Client: One of the target's helices presents a phenylalanine that is ringed by binder side chains. The target is a DUF2312 domain-containing protein from Parvibaculaceae, possibly just one domain of it.

The target sequence: MSGIGHNLPNAKLRKFFERLERLQDEIDALNGDKSELYAEAKAMGFDPKIMRIVFSRRQQDTAELQEKDAKIALYEEALSGVKKKTGTERATRARARGGDDADAS

The starting minibinder, 91 residues: SKKGDGDEDKLDRKFRRILKEILELLREIRESIKEVEASGGHDDDDKKFIKFLKKLLKILKKILENLDADNDEQKRRKKRIIEIIEEAIDN

Structure prediction before any mutation:
């Protein structure tokens, strides 16, 4: 059950390697797609300075949306959690708030 | 408000999907380490297997480092995941 030479770990390791290779290919493809997008934008006359500003603003808007989504999930969990754990309504609300933000980082 | 011009939105969506896949793979490798530790973890073969799984985490870190980040938000997310991988390797 342990070690590289054992049957169970070999199949799991093969799947891990396949996923790592797939991730590397996806990253390389994404980097290439970005280079093509920049080249197309330059060919069409777009100003690189303005593109950088627009890109930065869109990421800030996305972060705000994720923060709102986290707050919504907190409220929904609080409403559902009241029914599940009778007598600990205050503790449930505090834990739900603390847990949801960890995923957003 | 920008669906038709969404090439940049598609790229950001792919960036986030790749990060999600990296996090899921990271979690599964850590679970495998925990399984070996729970079933014994004291044999020389078990220790070698855990060391090999941590080497996979080092490769995952290098793969993530190759992912280009276009803005401060993407850089922050990437850095946070790298830190989590490093913690998993060191512990």
């Amino acid at each position: 059950m342990s070690g590289i030479g054992h049957n169970l770990p070999n199949a799991k390791l093969r799947k891990f390697f396949e996923r790592l290779e797939r991730l590397q290919d996806e990253i390389d493809a994404l980097n290439g797609d970005k280079s093509e997008l920049y080249a197309e934008a330059k060919a069409m006359g777009f100003d690189p300075k303005i593109m950088r500003i627009v890109f930065s603003r869109r990421q800030q808007d996305t972060a705000e949306l994720q923060e709102k989504d986290a707050k919504i999930a907190l409220y929904e969990e609080a409403l559902s959690g009241v029914k599940k754990k009778t007598g600990t309504e205050r503790a449930t609300r505090a834990r739900a708030r603390g847990g949801d933000d960890a995923d957003a980082s | 408000s920008k669906k038709g011009d969404g090439d940049e939105d598609k790229l950001d969506r792919k960036f986030r999907r790749i990060l999600k896949e990296i996090l899921e793979l990271l979690r599964e490798i850590r679970e495998s380490i925990k399984e070996v530790e729970a079933s014994g973890g004291h044999d020389d073969d078990d220790k070698k297997f855990i060391k090999f799984l941590k080497k996979l985490l080092k490769i995952l870190k290098k793969i993530l480092e190759n992912l280009d980040a276009d803005n401060d938000e993407q850089k922050r997310r990437k850095k946070r995941i790298i830190e989590i991988i490093e913690e998993a390797i060191d512990n």

How does the binder sit?

Consultant: Its first two helices lie along a hydrophobic strip of the target that includes that phenylalanine, F16, and L13, L20, L23, I27 and L30. The loop after binder helix 2 meets the target's N31 and K34. Every structure and outcome here is computed, with no experiment behind it. Each design is compared with the reference, the best one so far.

Client: What does D68->E + R80->S do to the starting binder?

Consultant: It scores level with the reference. Loop residue 68 keeps a backbone hydrogen bond to target K34 but loses the one to N31. Position 80, in helix 3, has no lasting target contact either way.

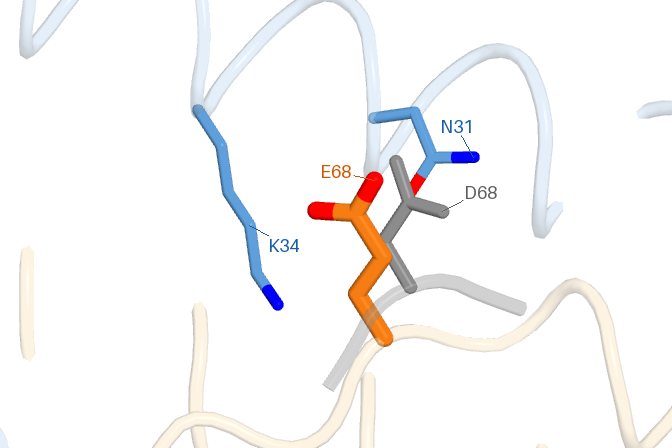
D68->E beside target N31 and K34, with the old side chain gray, the new one orange and target residues blue. In every panel, a dashed line is a polar contact in that particular model; a bond that most other predictions lack is treated as absent in the text.

Client: And K2->M + D12->S?

Consultant: Predicted binding is about the same. The pose shifts, but neither helix 1 position holds on to the target before or after.

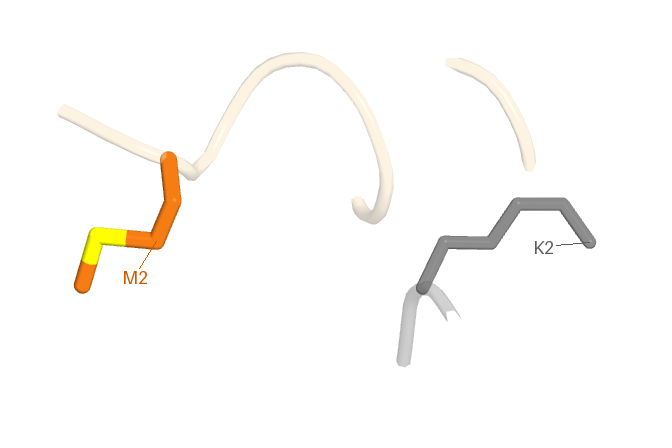
K2->M, with the old binder laid onto the new pose and no target residue close enough to draw.

Client: How about E8->D + L60->Y?

Consultant: By the model, it is less likely to bind, and its placement is uncertain. E8 only grazes the target's F55 and R58, while L60 in helix 2 rests on target L20. A bulky, polar-tipped tyrosine may fit poorly there, though either mutation could be responsible.

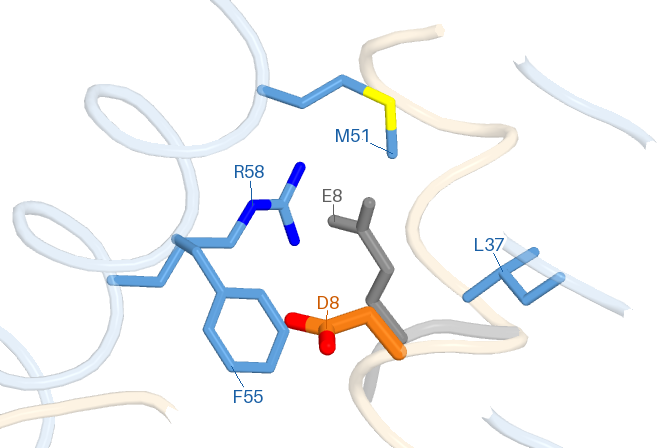
E8->D near target L37, M51, F55 and R58, with the variant laid onto the earlier pose.

Client: What happens with S32->N + L56->A + L67->Q?

Consultant: This scores below the reference, and no reliable arrangement emerges. In the reference, S32 touches target F16, L56 covers F16 and F17, and L67 meets I27. Shrinking one leucine and making the other polar plausibly strips away hydrophobic contact.

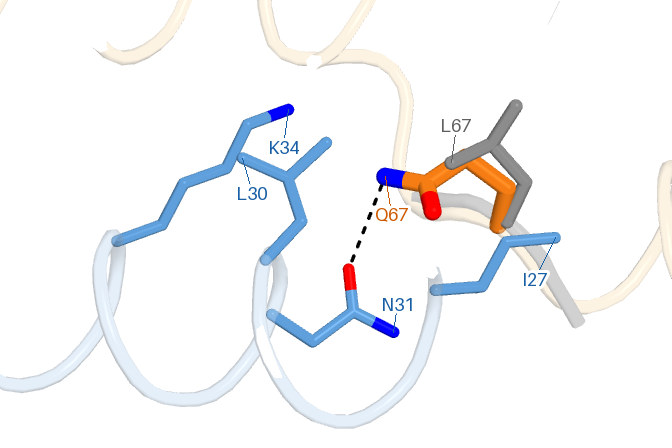
L67->Q with target I27, L30, N31 and K34.

Client: F49->L + I63->S?

Consultant: It is predicted to bind more tightly and becomes the reference. In helix 2, residue 49 stays against target L13 and swaps target P9 for L8. Residue 63 gives up contact with target L20 and L23 and now hydrogen-bonds to Q24, an amide well suited to serine's hydroxyl. The pose shifts too, bringing binder F15 onto target L30, so the gain may reflect a reseating of the whole binder.

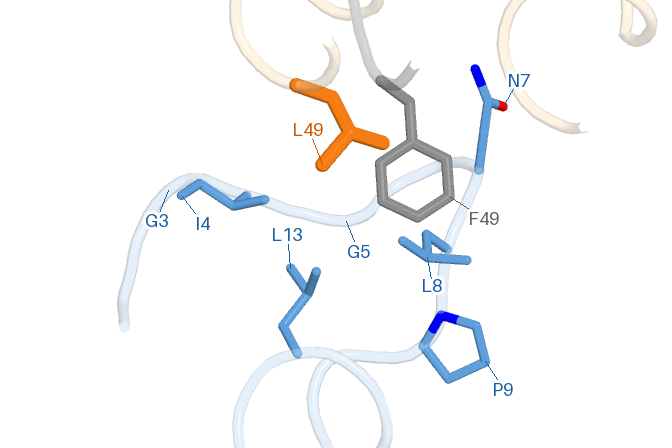
F49->L among target G3, I4, G5, N7, L8, P9 and L13.

Client: On that reference, what about L11->M + L67->V + D68->Y?

Consultant: The model expects weaker binding. M11 in helix 1 keeps the target's L30, K34 and L37 and adds D33. V67 still meets target I27, and Y68 retains the backbone bonds to target N31 and K34 while also leaning on K34. These contacts don't explain the drop.

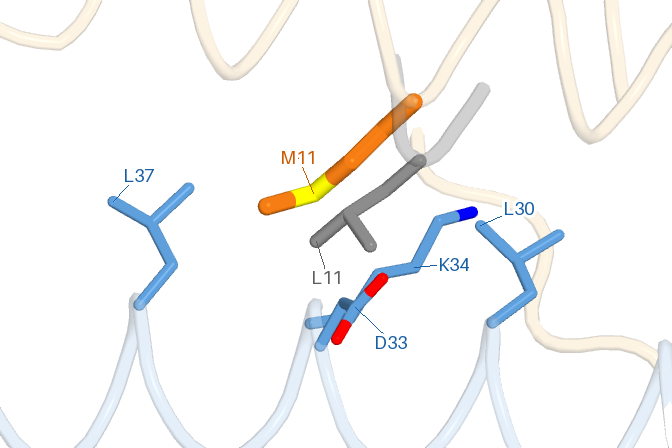
L11->M with target L30, D33, K34 and L37.

Client: And D5->Q + L56->M?

Consultant: It scores much like the reference. Q5 settles against target R58, which aspartate only brushes, and M56 adds target F17 to F16 and L20. In the shifted pose, binder D70 gains a salt bridge to target R52 while binder D12 leaves target Q59. The gains and losses may offset.

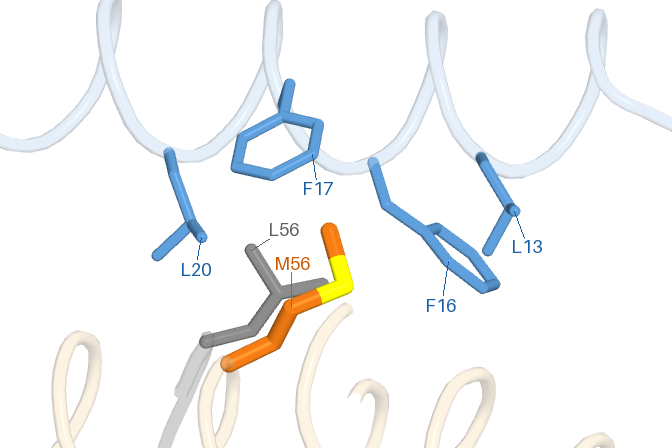
L56->M with target L13, F16, F17 and L20.

Client: What of D7->W + E8->V?

Consultant: The design is about as likely to bind, by the model. Early in helix 1, tryptophan lies against the target's L37 and M51, where aspartate just skims L37. Valine touches target F55, as glutamate does. Added hydrophobic surface here is apparently not enough in itself.

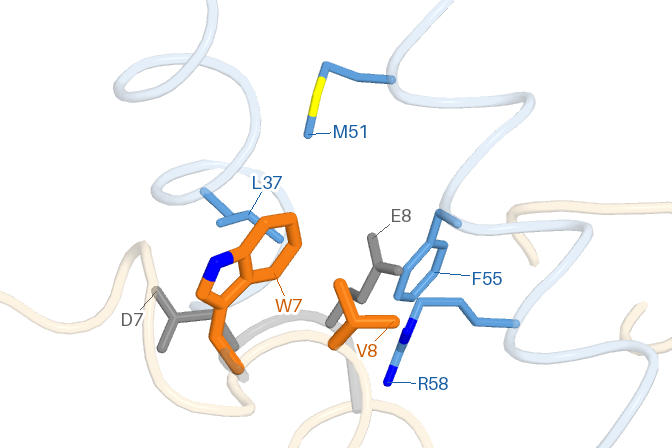
D7->W + E8->V near target L37, M51, F55 and R58, with the old binder laid onto the new pose.

Client: How does D5->L + E8->M fare?

Consultant: It scores above the reference and replaces it. L5 goes beyond aspartate's faint contact with target R58 to lie against V54, F55 and R58. M8 extends from target F55 to Y38, M51 and R52. Long nonpolar side chains probably cover this largely hydrophobic patch better than acids do, though the credit belongs to the pair.

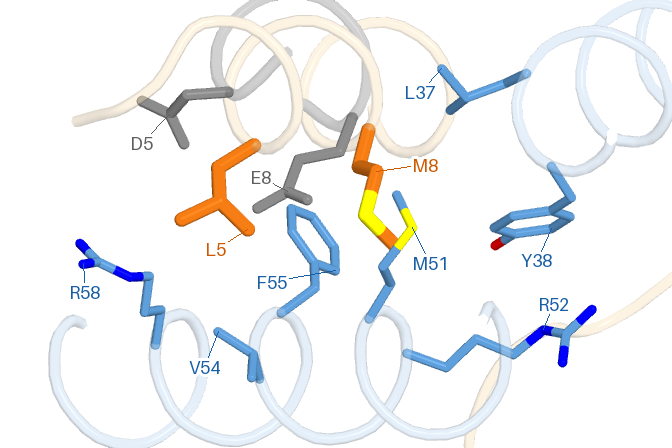
D5->L + E8->M with target L37, Y38, M51, R52, V54, F55 and R58.

Client: And E21->R + L25->E + I29->T?

Consultant: Binding is predicted to be weaker. R21 turns a like-charge encounter with target E26 into a salt bridge, and E25 forms another with target R19. But residue 25 loses target L20, T29 scarcely reaches target F16, and binder E28 and L53 come off that ring. The new charge pairs seem unable to make up for lost hydrophobic cover in this stretch of helix 1.

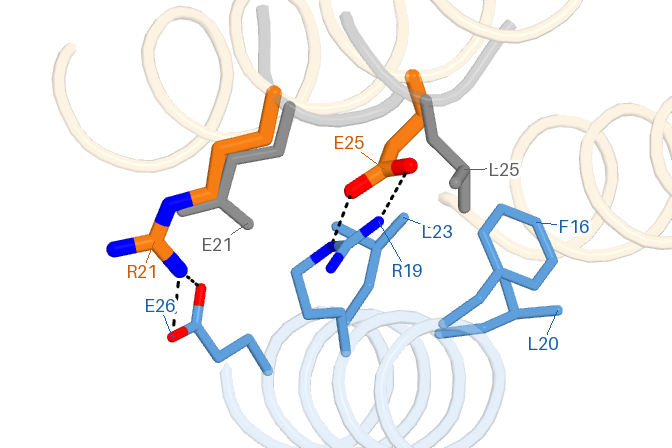
E21->R + L25->E with target F16, R19, L20, L23 and E26.

Client: What about S32->V + F52->M + N71->S?

Consultant: By the model, this is more likely to bind, so it is the new reference. V32 trades serine's hydrogen bond to target K12 for nonpolar contact with K12 and F16. In the loop, S71 sits closer to the target's F55 and S56 and hydrogen-bonds to Q59. M52 loses phenylalanine's contacts with target L13 and F17, while binder D9 gains a salt bridge to target R58. Better cover of F16 and a snugger loop may both help, but neither is isolated.

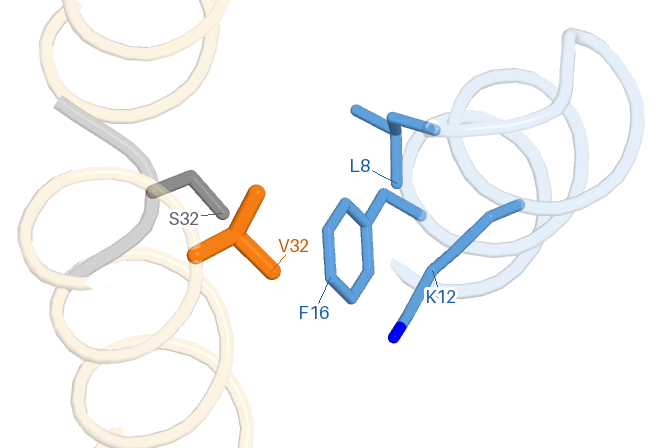
S32->V with target L8, K12 and F16.

Client: H42->G + I59->L?

Consultant: The prediction hardly moves. Loop position 42 makes no lasting target contact, and in helix 2, leucine meets target L20 just as its isomer does.

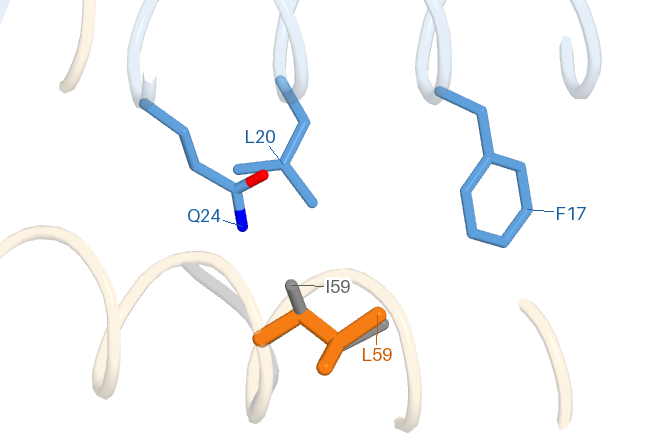
I59->L with target F17, L20 and Q24.

Client: And G4->I + D9->E + K48->E?

Consultant: This scores on a par with the reference. I4 reaches the target's A41, M44 and F46, which glycine does not engage. E9 loses aspartate's salt bridge to target R58, and position 48 stays out of the interface.

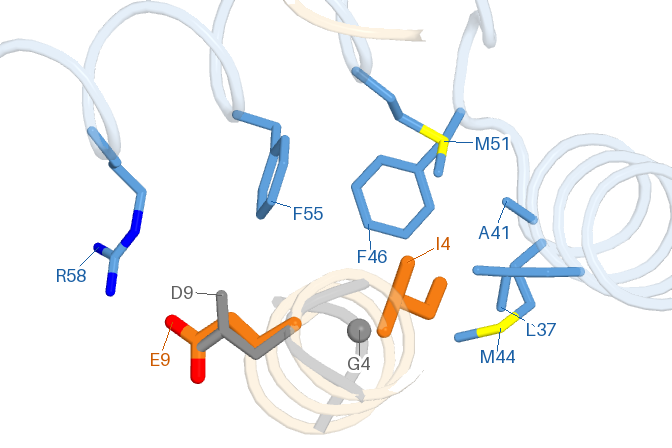
G4->I + D9->E with target L37, A41, M44, F46, M51, F55 and R58.

Client: What about G4->I + I59->L?

Consultant: Predicted binding is essentially unchanged. I4 finds the same hydrophobic patch and L59 stays on target L20. With D9 left in place, this suggests the extra contact at position 4 offers little.

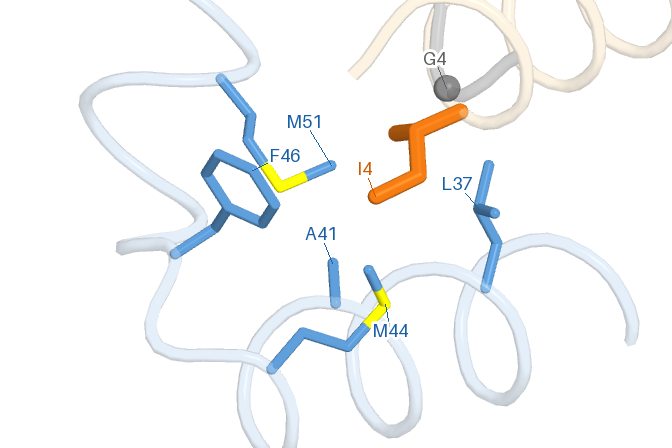
G4->I with target L37, A41, M44, F46 and M51.

Client: How about L53->K + L56->F?

Consultant: It scores neither above nor below the reference to any real degree. Lysine gives up leucine's contacts with the target's L13 and F16. F56 keeps target F16 and F17 and adds L20, so an aromatic ring appears to fit this nonpolar surface.

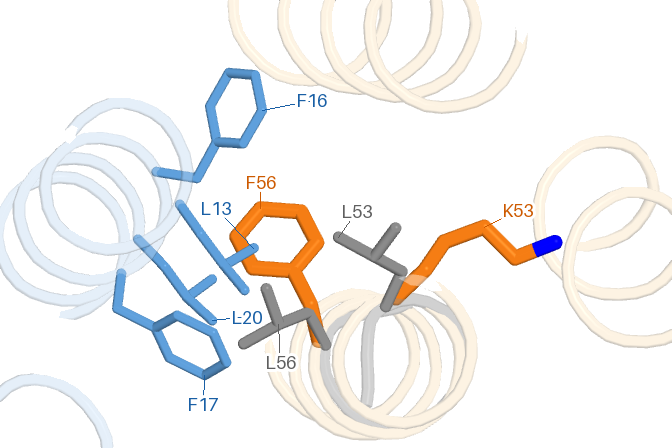
L53->K + L56->F with target L13, F16, F17 and L20.

Client: And D7->E + L53->E + D68->E?

Consultant: By the model, it is just about as likely to bind. E7 still touches target L37, and E68 keeps the backbone bonds to target N31 and K34, which need no particular side chain. E53 loses target L13 but stays against F16. Position 53 seems to tolerate either charge.

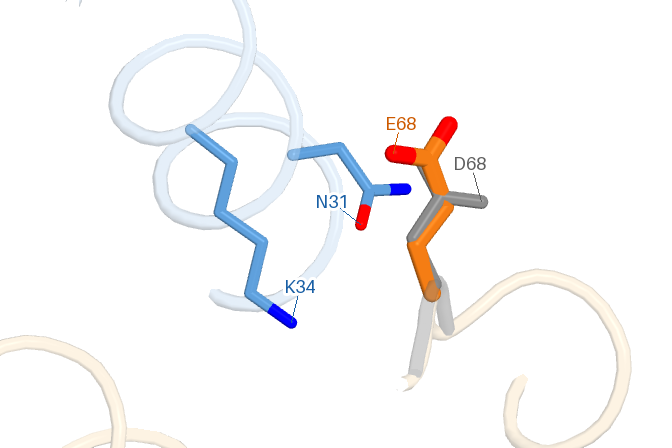
D68->E with target N31 and K34.

Client: What does M8->L + E21->R + N66->S do?

Consultant: It scores about even with the reference. Leucine at 8 keeps the target's Y38 and F55, exchanging M51 for L37. S66 keeps the backbone bond to target N31 and adds a hydrogen bond to Q24. R21 again pairs with target E26, which points to L25->E and I29->T as the likelier causes of the earlier drop.

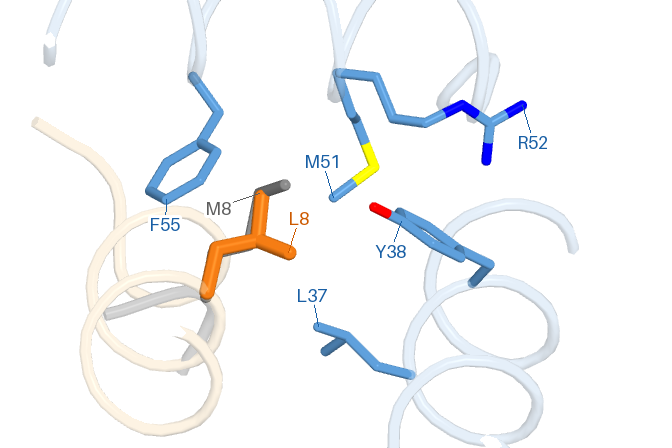
M8->L with target L37, Y38, M51, R52 and F55.

Client: Which design is best overall?

Consultant: The one carrying D5->L + E8->M + S32->V + F49->L + F52->M + I63->S + N71->S. It scores far above the starting binder, and its interface is confidently predicted.

Its sequence: SKKGLGDMDKLDRKFRRILKEILELLREIREVIKEVEASGGHDDDDKKLIKMLKKLLKILKKSLENLDADSDEQKRRKKRIIEIIEEAIDN

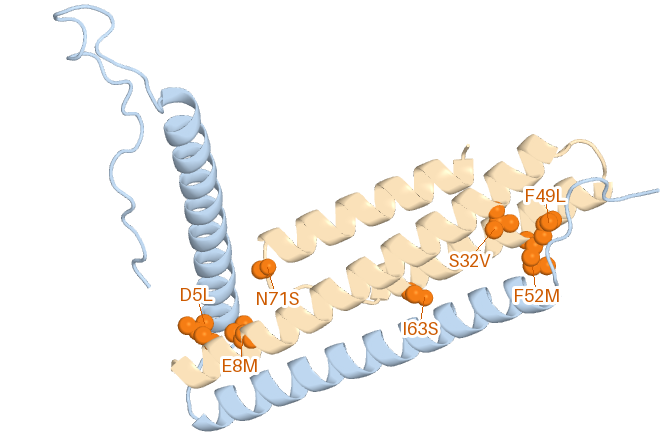
The whole final complex, with the target pale blue, the binder pale orange and side chains that differ from the start as orange spheres.

Client: So what does this target want from a binder?

Consultant: The predictions favor nonpolar cover along the target's hydrophobic strip. Binder L25, I29, V32 and L56 surround target F16, and position 56 also accepts methionine or phenylalanine. Binder L49 meets target L13, L60 meets L20, and L11, I18 and L67 cover the stretch from I27 to L37. For the patch around target Y38, V54 and F55, they favor leucine at binder position 5 with methionine or leucine at 8.

Polar groups belong beside polar partners: binder S63 with target Q24, S71 with Q59, D9 with R58, and the loop backbone with N31 and K34.

The predictions argue against polar residues at binder positions 25 and 29, alanine at 56 with glutamine at 67, and tyrosine at 60, although each appears only alongside other mutations. They show no clear reward for extra bulk at 4 or 7, or for a salt bridge at 21.